# Designing a minibinder against single-stranded DNA-binding protein

The target, single-stranded DNA-binding protein: MTINTVIFSGNLGGDCTTRSTTSGKLIATFSLPVKQGYGEHEKISWVQCRMFGAKAEKLPIYLTRGTKVTVIGQFLLESWTDKDGTEKTTAVVLVNEIDFSSKQENKPQQNQPLASQSGNVTSGSFYDDEIPF

The starting minibinder: SYYFSEQEGQEALMRLYLAPERAEKIAREAGMSDAESEAFMRRQFELAIRQMSPALRREFVHYSGIDDYFTPGQARMIRDLLRAQ

Structure prediction before any mutation:
């Protein structure tokens, strides 16, 4: 049995971009800063989030720079080189579920259980909204 | 399904699918010729394929998902690299 699941929250570093494949499938991509630590000891790891299918068709217009989200997905490392041949690695999340933490619901005060309509089971995230893009 | 798990196939595909966009952006910014750009893109695919297990490489060449995500020219390039071992 193999488990590969990550959960990250953060504010988008830039607008989500989309690419259409030859067969018409959409791939949506955005960057998410994953924070560790606090204050002057805070470290940020940038991960690239990728969405496919219905999410890539419907969500990019809502995924603008600064939007706060929580993603659940699978983690992998992608190897590539720059123009000089230097090998580089990108941390990638293949998004299975995404929640718009800052996306308002029409209920300004929510002291009750999470609405099932949202489809996400995630709790809130830290208030840290720094985006060192 | 193929001689590899669904997860292995999806991971391999995901390692490859933005290589053309990344390669094109870098090549454009560096002022590469068309021939240089093609060679550069081939190298990006090579790096992704190198991360596959030998068993996965042998079977991934038959994966129809390659045709869903890449142009015919890119798909040929990927399959040639997989076959070259």
């Amino acid at each position: 049995m193999t488990i590969n699941t990550v959960i990250f929250s953060g504010n988008l570093g830039g607008d989500c971009t989309t690419r259409s494949t030859t067969s018409g499938k959409l791939i949506a991509t955005f960057s998410l800063p994953v924070k560790q630590g606090y204050g002057e000891h805070e470290k940020i790891s940038w991960v690239q989030c990728r969405m496919f299918g219905a999410k890539a068709e419907k969500l990019p217009i809502y995924l603008t720079r600064g939007t706060k989200v929580t993603v659940i997905g699978q983690f992998l490392l992608e190897s590539w080189t720059d123009k000089d041949g230097t090998e580089k690695t990108t941390a990638v999340v293949l998004v299975n579920e995404i929640d718009f933490s800052s996306k308002q619901e029409n209920k300004p005060q929510q002291n009750q259980p999470l609405a099932s309509q949202s489809g996400n089971v995630t709790s809130g995230s830290f208030y840290d909204d720094e985006i060192p893009f | 399904s193929y001689y590899f798990s669904e997860q292995e196939g999806q991971e391999a595909l995901m390692r490859l699918y933005l290589a053309p966009e990344r390669a094109e952006k870098i090549a454009r910014e560096a002022g590469m010729s068309d021939a240089e750009s093609e060679a550069f893109m081939r190298r990006q695919f090579e790096l992704a394929i190198r991360q596959m297990s030998p068993a996965l490489r042998r079977e991934f060449v038959h994966y129809s998902g390659i045709d869903d995500y890449f142009t015919p020219g890119q798909a040929r390039m990927i399959r040639d690299l997989l076959r070259a071992q």

The site lies mostly on the target's strands. Target Ile27, Phe52, Leu76 and Leu94 offer hydrophobic surface, while its Arg19, Arg50 and Glu78 supply charges. The binder initially meets it with helices 1, 2 and 4.

All structures and binding effects here are predicted by computer, not measured. Each mutant is built on and compared with the baseline, the best design so far.

## Helix 1 and the edges of the site

What does P20F/F70Y do? Binder Pro20 grazes target Arg19, and binder Phe70 grazes target Thr22. The mutant comes out far behind in the prediction, with no reliable binding pose. Such light contacts do not explain the loss.

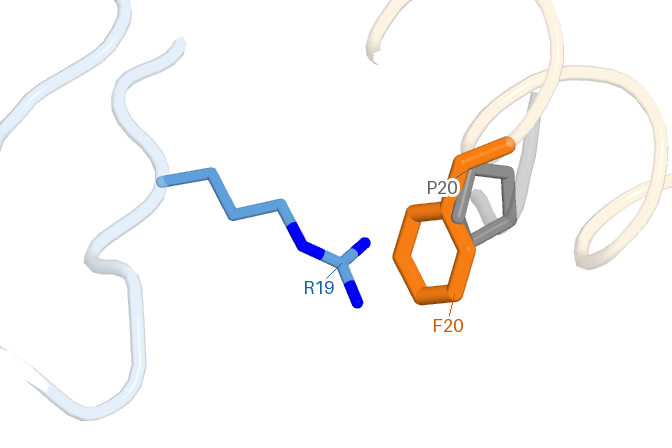
P20F beside target Arg19, with the old side chain gray, the new one orange and target residues blue. These views use one predicted model apiece and draw its polar contacts as dashes; some don't hold up in repeat predictions, and the text doesn't count them.

How does E11A/G65E fare? Binder Glu11 brushes target Leu76, while binder Gly65 makes no lasting contact. The pair comes out ahead in the prediction and becomes the baseline. Ala11 lightly touches target Leu76 and Leu94, Glu65 stays clear, and binder Asp68 gains a backbone-to-backbone hydrogen bond with target Ser23. Removing a charge beside leucines may help.

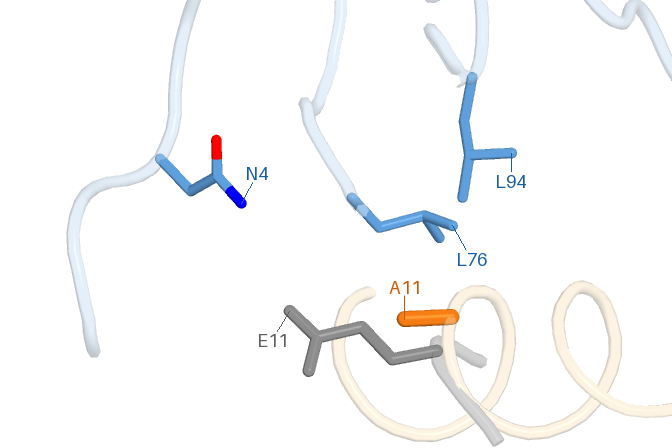
E11A with target Asn4, Leu76 and Leu94.

What about E21Y/Q51N? Binder Glu21 forms a salt bridge with target Arg19, and binder Gln51 skims target Leu77 and Ser79. The prediction is about level, so the baseline stays. Asn51 loses contact, but Tyr21 still lies against the arginine, perhaps making up for the missing bridge.

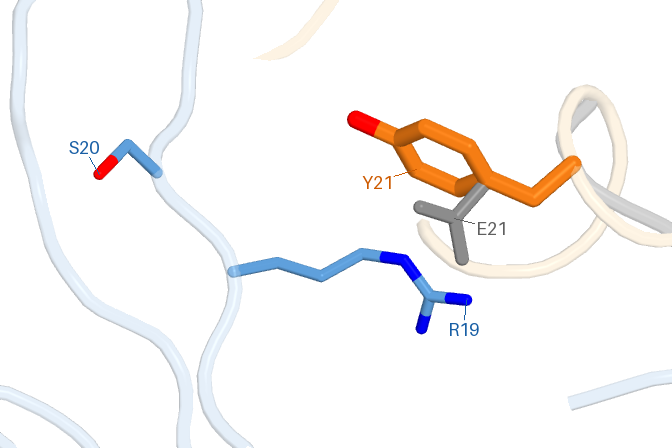
E21Y with target Arg19 and Ser20.

Where does R15F/Y69F land? Binder Arg15 rests on target Leu76 and hydrogen-bonds to the target's Leu77 backbone; binder Tyr69 meets target Thr21, Lys25 and Ile27. This mutant falls behind in the prediction. Phe15 makes no lasting contact, and Phe69 gains a backbone bond to target Thr22 but leaves Ile27. Binder Met14 also loses its backbone bond to target Arg50. These losses probably outweigh the gain.

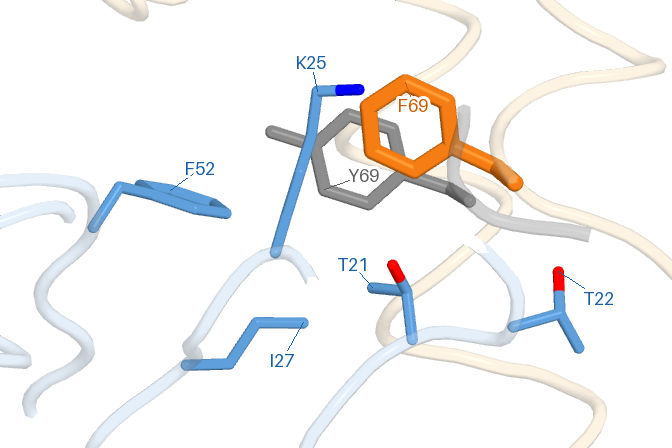
Y69F with target Thr21, Thr22, Lys25, Ile27 and Phe52.

What follows from E21R/R50P? Binder Glu21 pairs with target Arg19, and the binder's own Arg50 with target Glu87. The prediction puts the mutant far behind, without a dependable pose. Arg21 could repel the target's arginine, and proline could disrupt helix 2.

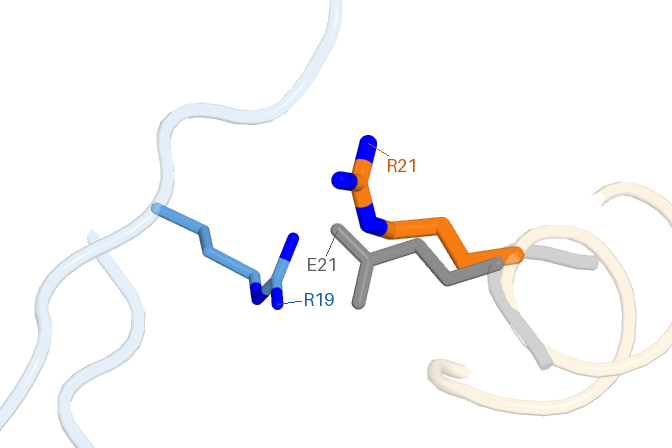
E21R beside target Arg19.

And Q10Y/E21Q? Binder Gln10 brushes target Phe52 and Leu94, while binder Glu21 bridges to target Arg19. This pair comes out far behind, with no trustworthy predicted pose. Tyr10 may be too bulky; lost charge alone is an incomplete explanation, since the Tyr21 mutant holds level.

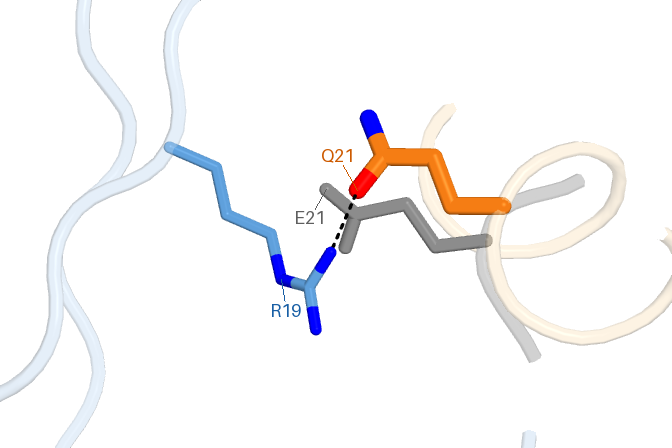
E21Q beside target Arg19.

## Around target Thr81 and Gln74

What happens with Q44A/L47F? Binder Gln44 hydrogen-bonds to target Thr81, and binder Leu47 leans on target Trp80 and Thr81. The mutant trails far behind in the prediction and cannot be placed confidently. Alanine cannot make those side-chain bonds, and phenylalanine may crowd the strand.

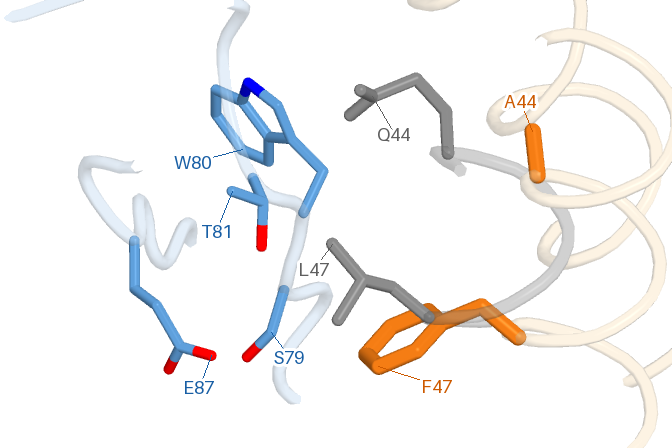
Q44A/L47F with target Ser79, Trp80, Thr81 and Glu87.

How does Q7H/D67L compare? Binder Gln7 hydrogen-bonds to target Gln74, and binder Asp67 grazes target Thr22. In the prediction it finishes far behind. His7 keeps contact without the bond, and Leu67 still only grazes. The pose shifts: binder Tyr17 gains a bond to target Ser20, but the backbone bonds from binder Met14 and Asp68 to target Arg50 and Ser23 disappear, a plausible cost.

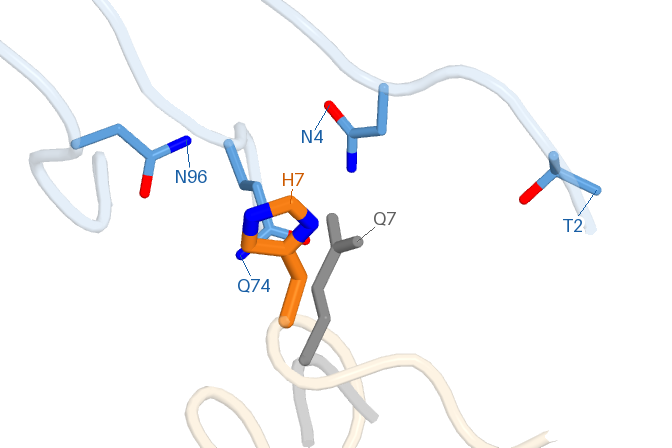
Q7H with target Thr2, Asn4, Gln74 and Asn96.

What does L18H/F40Y change? Binder Leu18 lies against target Arg50, and binder Phe40 against target Asp82 and Lys83. The pair comes out behind in the prediction. His18 hydrogen-bonds to target Arg50 and Tyr40 to the target's Thr81 backbone, but binder Arg50 loses its bridge to target Glu87. New hydrogen bonds may not repay the cost of shedding water.

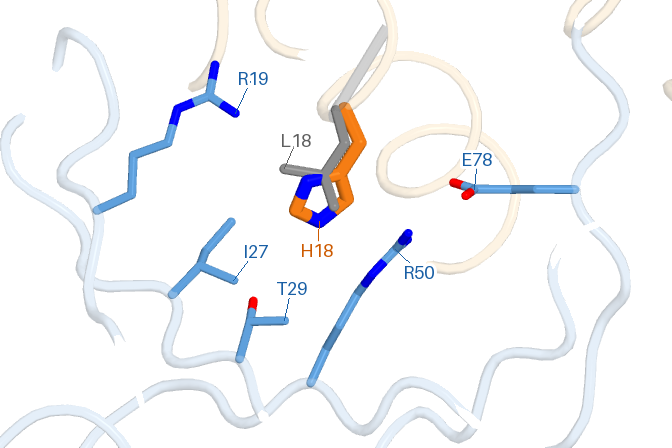
L18H with target Arg19, Ile27, Thr29, Arg50 and Glu78, the old binder laid onto the new pose.

What of F40V/Y69V? Binder Phe40 touches target Asp82 and Lys83; binder Tyr69 covers target Thr21, Lys25 and Ile27. The prediction leaves this mutant far behind, with an uncertain pose. Valine probably cannot reach as far as either ring.

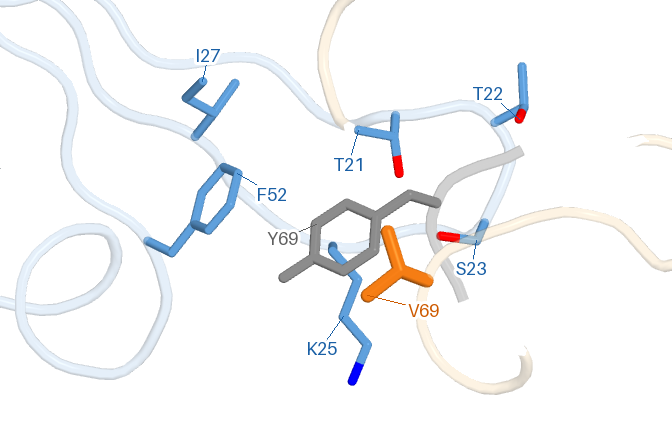
Y69V with target Thr21, Lys25, Ile27 and Phe52.

## Between target Phe52 and Arg19

How does L13F/P20M do? Neither binder Leu13 nor Pro20 holds a lasting contact in the baseline. The mutant pulls ahead in the prediction and is carried forward. The pose shifts, with Phe13 against target Ile27 and Phe52, and Met20 along target Arg19. Binder Leu18 gains target Glu78 and Val92, binder Gln7 adds a backbone bond to target Gln74, and binder Arg22 leaves the like-charged target Arg50. Broader nonpolar contact likely outweighs losses such as binder Met14's backbone bond.

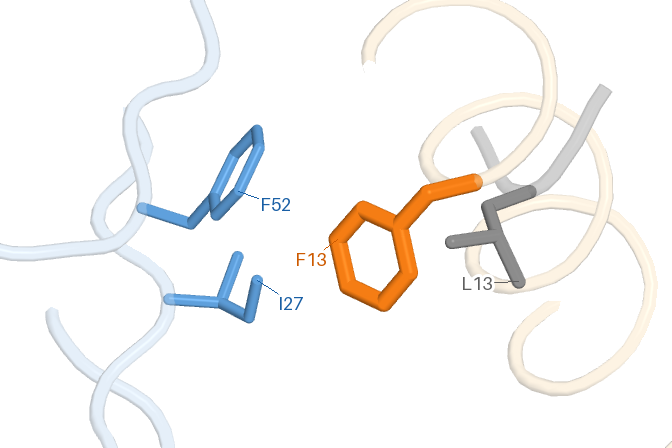
L13F with target Ile27 and Phe52.

What comes of G9L/F13L? Binder Gly9 has no lasting contact, while binder Phe13 sits on target Ile27 and Phe52. The pair slips behind in the prediction. Neither leucine engages the target, and binder Met14 loses target Arg50 and Leu76. This suggests the ring matters, though G9L could contribute.

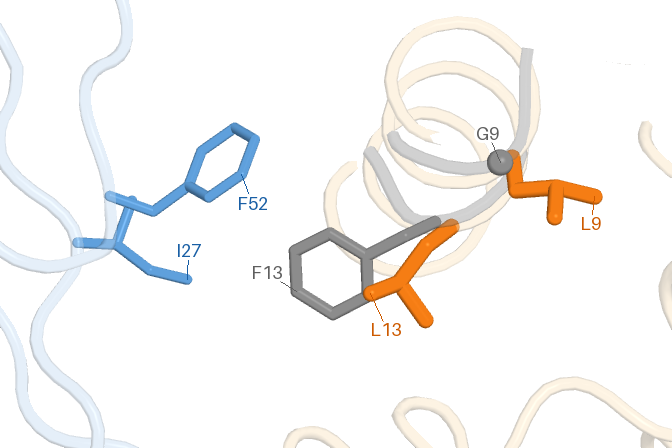
G9L/F13L with target Ile27 and Phe52.

What is the effect of E21D/F70M? Binder Glu21 now bridges target Arg19 and Arg50, and binder Phe70 skims target Thr22. The mutant ends far behind in the prediction. Asp21 reaches only Arg19, Met70 makes no lasting contact, and binder Phe13 leaves target Ile27. Aspartate may be too short to span both arginines.

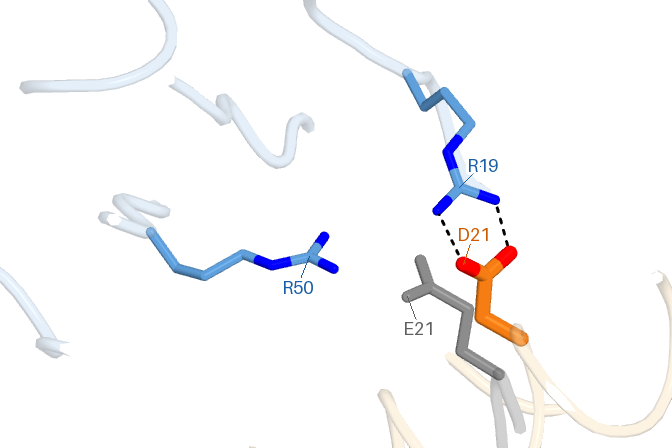
E21D with target Arg19 and Arg50.

And E24D/D68E? Binder Glu24 pairs with target Arg19; binder Asp68 touches target Lys25 and bonds through its backbone to target Thr21 and Ser23. The prediction is essentially unchanged, and the baseline stays. Glu68 keeps those contacts, while Asp24 loses a bridge that seems dispensable.

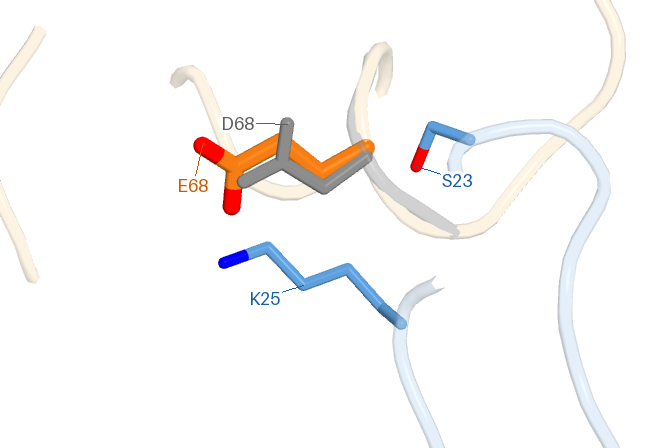
D68E with target Ser23 and Lys25.

How does Q10A/E65V turn out? Binder Gln10 rests against target Phe52, which binder Glu65 just brushes. The mutant comes out ahead in the prediction and becomes the baseline. Ala10 and Val65 keep those contacts, although binder Met14 leaves Phe52 and binder Asp68 loses its bond to target Ser23. Less polar neighbors may suit the target's ring, but the contacts show no clear gain.

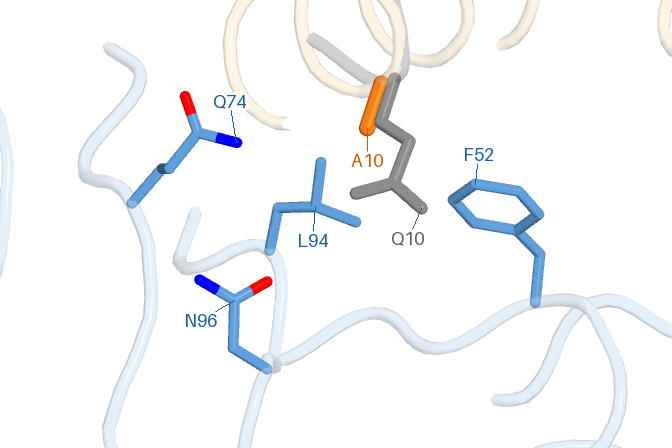
Q10A with target Phe52, Gln74, Leu94 and Asn96.

## The hydrophobic patch and its charged rim

What does M14K/Y69E do? Binder Met14 contacts target Arg50, Leu76 and Leu94. Binder Tyr69 covers target Thr21, Lys25, Ile27 and Phe52, and bonds to the target's Gly53 backbone. The pair drops far behind in the prediction, lacking a credible pose. Both mutations put charge against hydrophobic surface, which is probably costly.

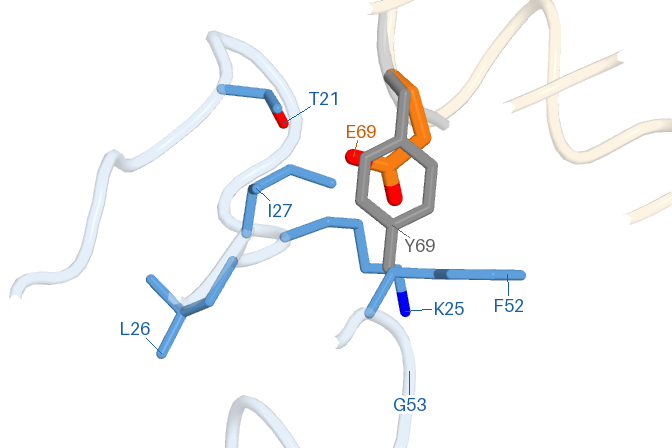
Y69E with target Thr21, Lys25, Ile27, Phe52 and Gly53, the mutant laid onto the earlier design's pose.

Where does A10K/F70T stand? Binder Ala10 touches target Phe52, while binder Phe70 has no lasting contact. The predicted result is far behind, with no reliable placement. Lysine may fit poorly beside the ring, or Phe70 may support the binder's own fold.

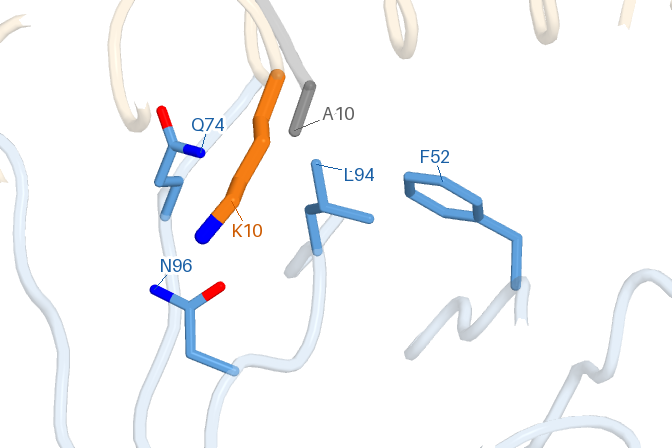
A10K with target Phe52, Gln74, Leu94 and Asn96, the mutant laid onto the earlier design's pose.

What about E21Q/E29H? Binder Glu21 bridges both target arginines, and binder Glu29 stays clear. This mutant comes out far behind in the prediction. Gln21 hydrogen-bonds to target Arg50, His29 grazes target Lys83, and binder Tyr69 gains target Leu26. However, binder Tyr17, Met20 and Glu24 all lose target Arg19, suggesting that in this pose Glu21 organizes that cluster.

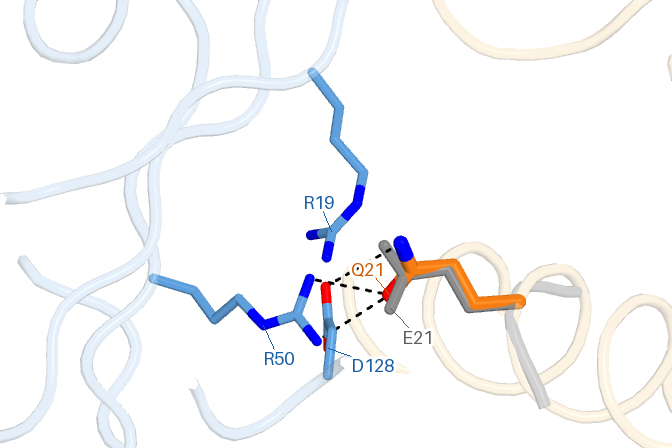
E21Q with target Arg19, Arg50 and Asp128.

How does M14E/E29D fare? Binder Met14 lies against target Arg50, Leu76 and Leu94, while binder Glu29 has no lasting contact. The prediction places the pair far behind and gives no dependable pose. As with lysine, a charge at position 14 probably suits the leucines poorly.

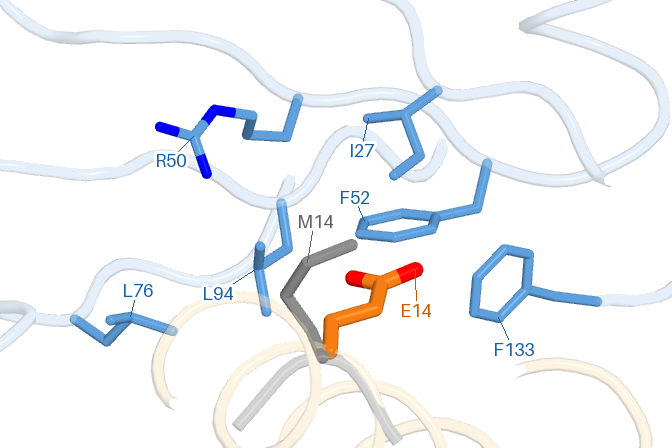
M14E with target Ile27, Arg50, Phe52, Leu76 and Leu94.

## What this target wants

The best design carries Q10A/E11A/L13F/P20M/G65V and comes out far ahead of the start in the prediction, with a confidently modelled interface.

Its sequence: SYYFSEQEGAAAFMRLYLAMERAEKIAREAGMSDAESEAFMRRQFELAIRQMSPALRREFVHYSVIDDYFTPGQARMIRDLLRAQ

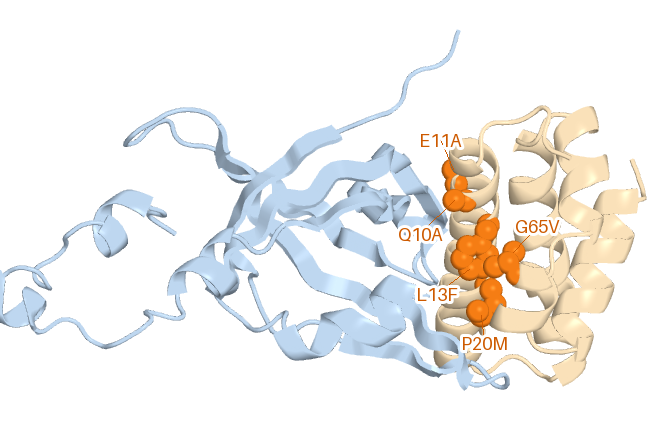
The final complex, target pale blue and binder pale orange, with side chains that differ from the start as orange spheres.

Binder helices 1 and 4 carry this interface. Because mutations come in pairs, individual preferences remain inferences.

The predictions favor nonpolar cover for the target's hydrophobic patch: binder Phe13 and Tyr69 over target Ile27 and Phe52, binder Met14 over target Leu76 and Leu94, and binder Leu18 beside target Val92. Small residues suit binder positions 10 and 11, and valine suits 65.

Around the rim, they favor binder Glu21 spanning target Arg19 and Arg50, with binder Tyr17 and Met20 also engaging Arg19. Binder Arg15 and Arg22 pair with target Glu78, and binder Gln7 hydrogen-bonds to target Asn4 and Gln74. Binder positions 24 and 68 accept either acidic side chain.

The predictions argue against charge at binder positions 14 and 69, bulk at 10, and shortening Glu21 or neutralizing it once it bridges both arginines. Binder Phe70 is also best left alone: it makes little target contact, yet every mutant that replaces it comes out far behind.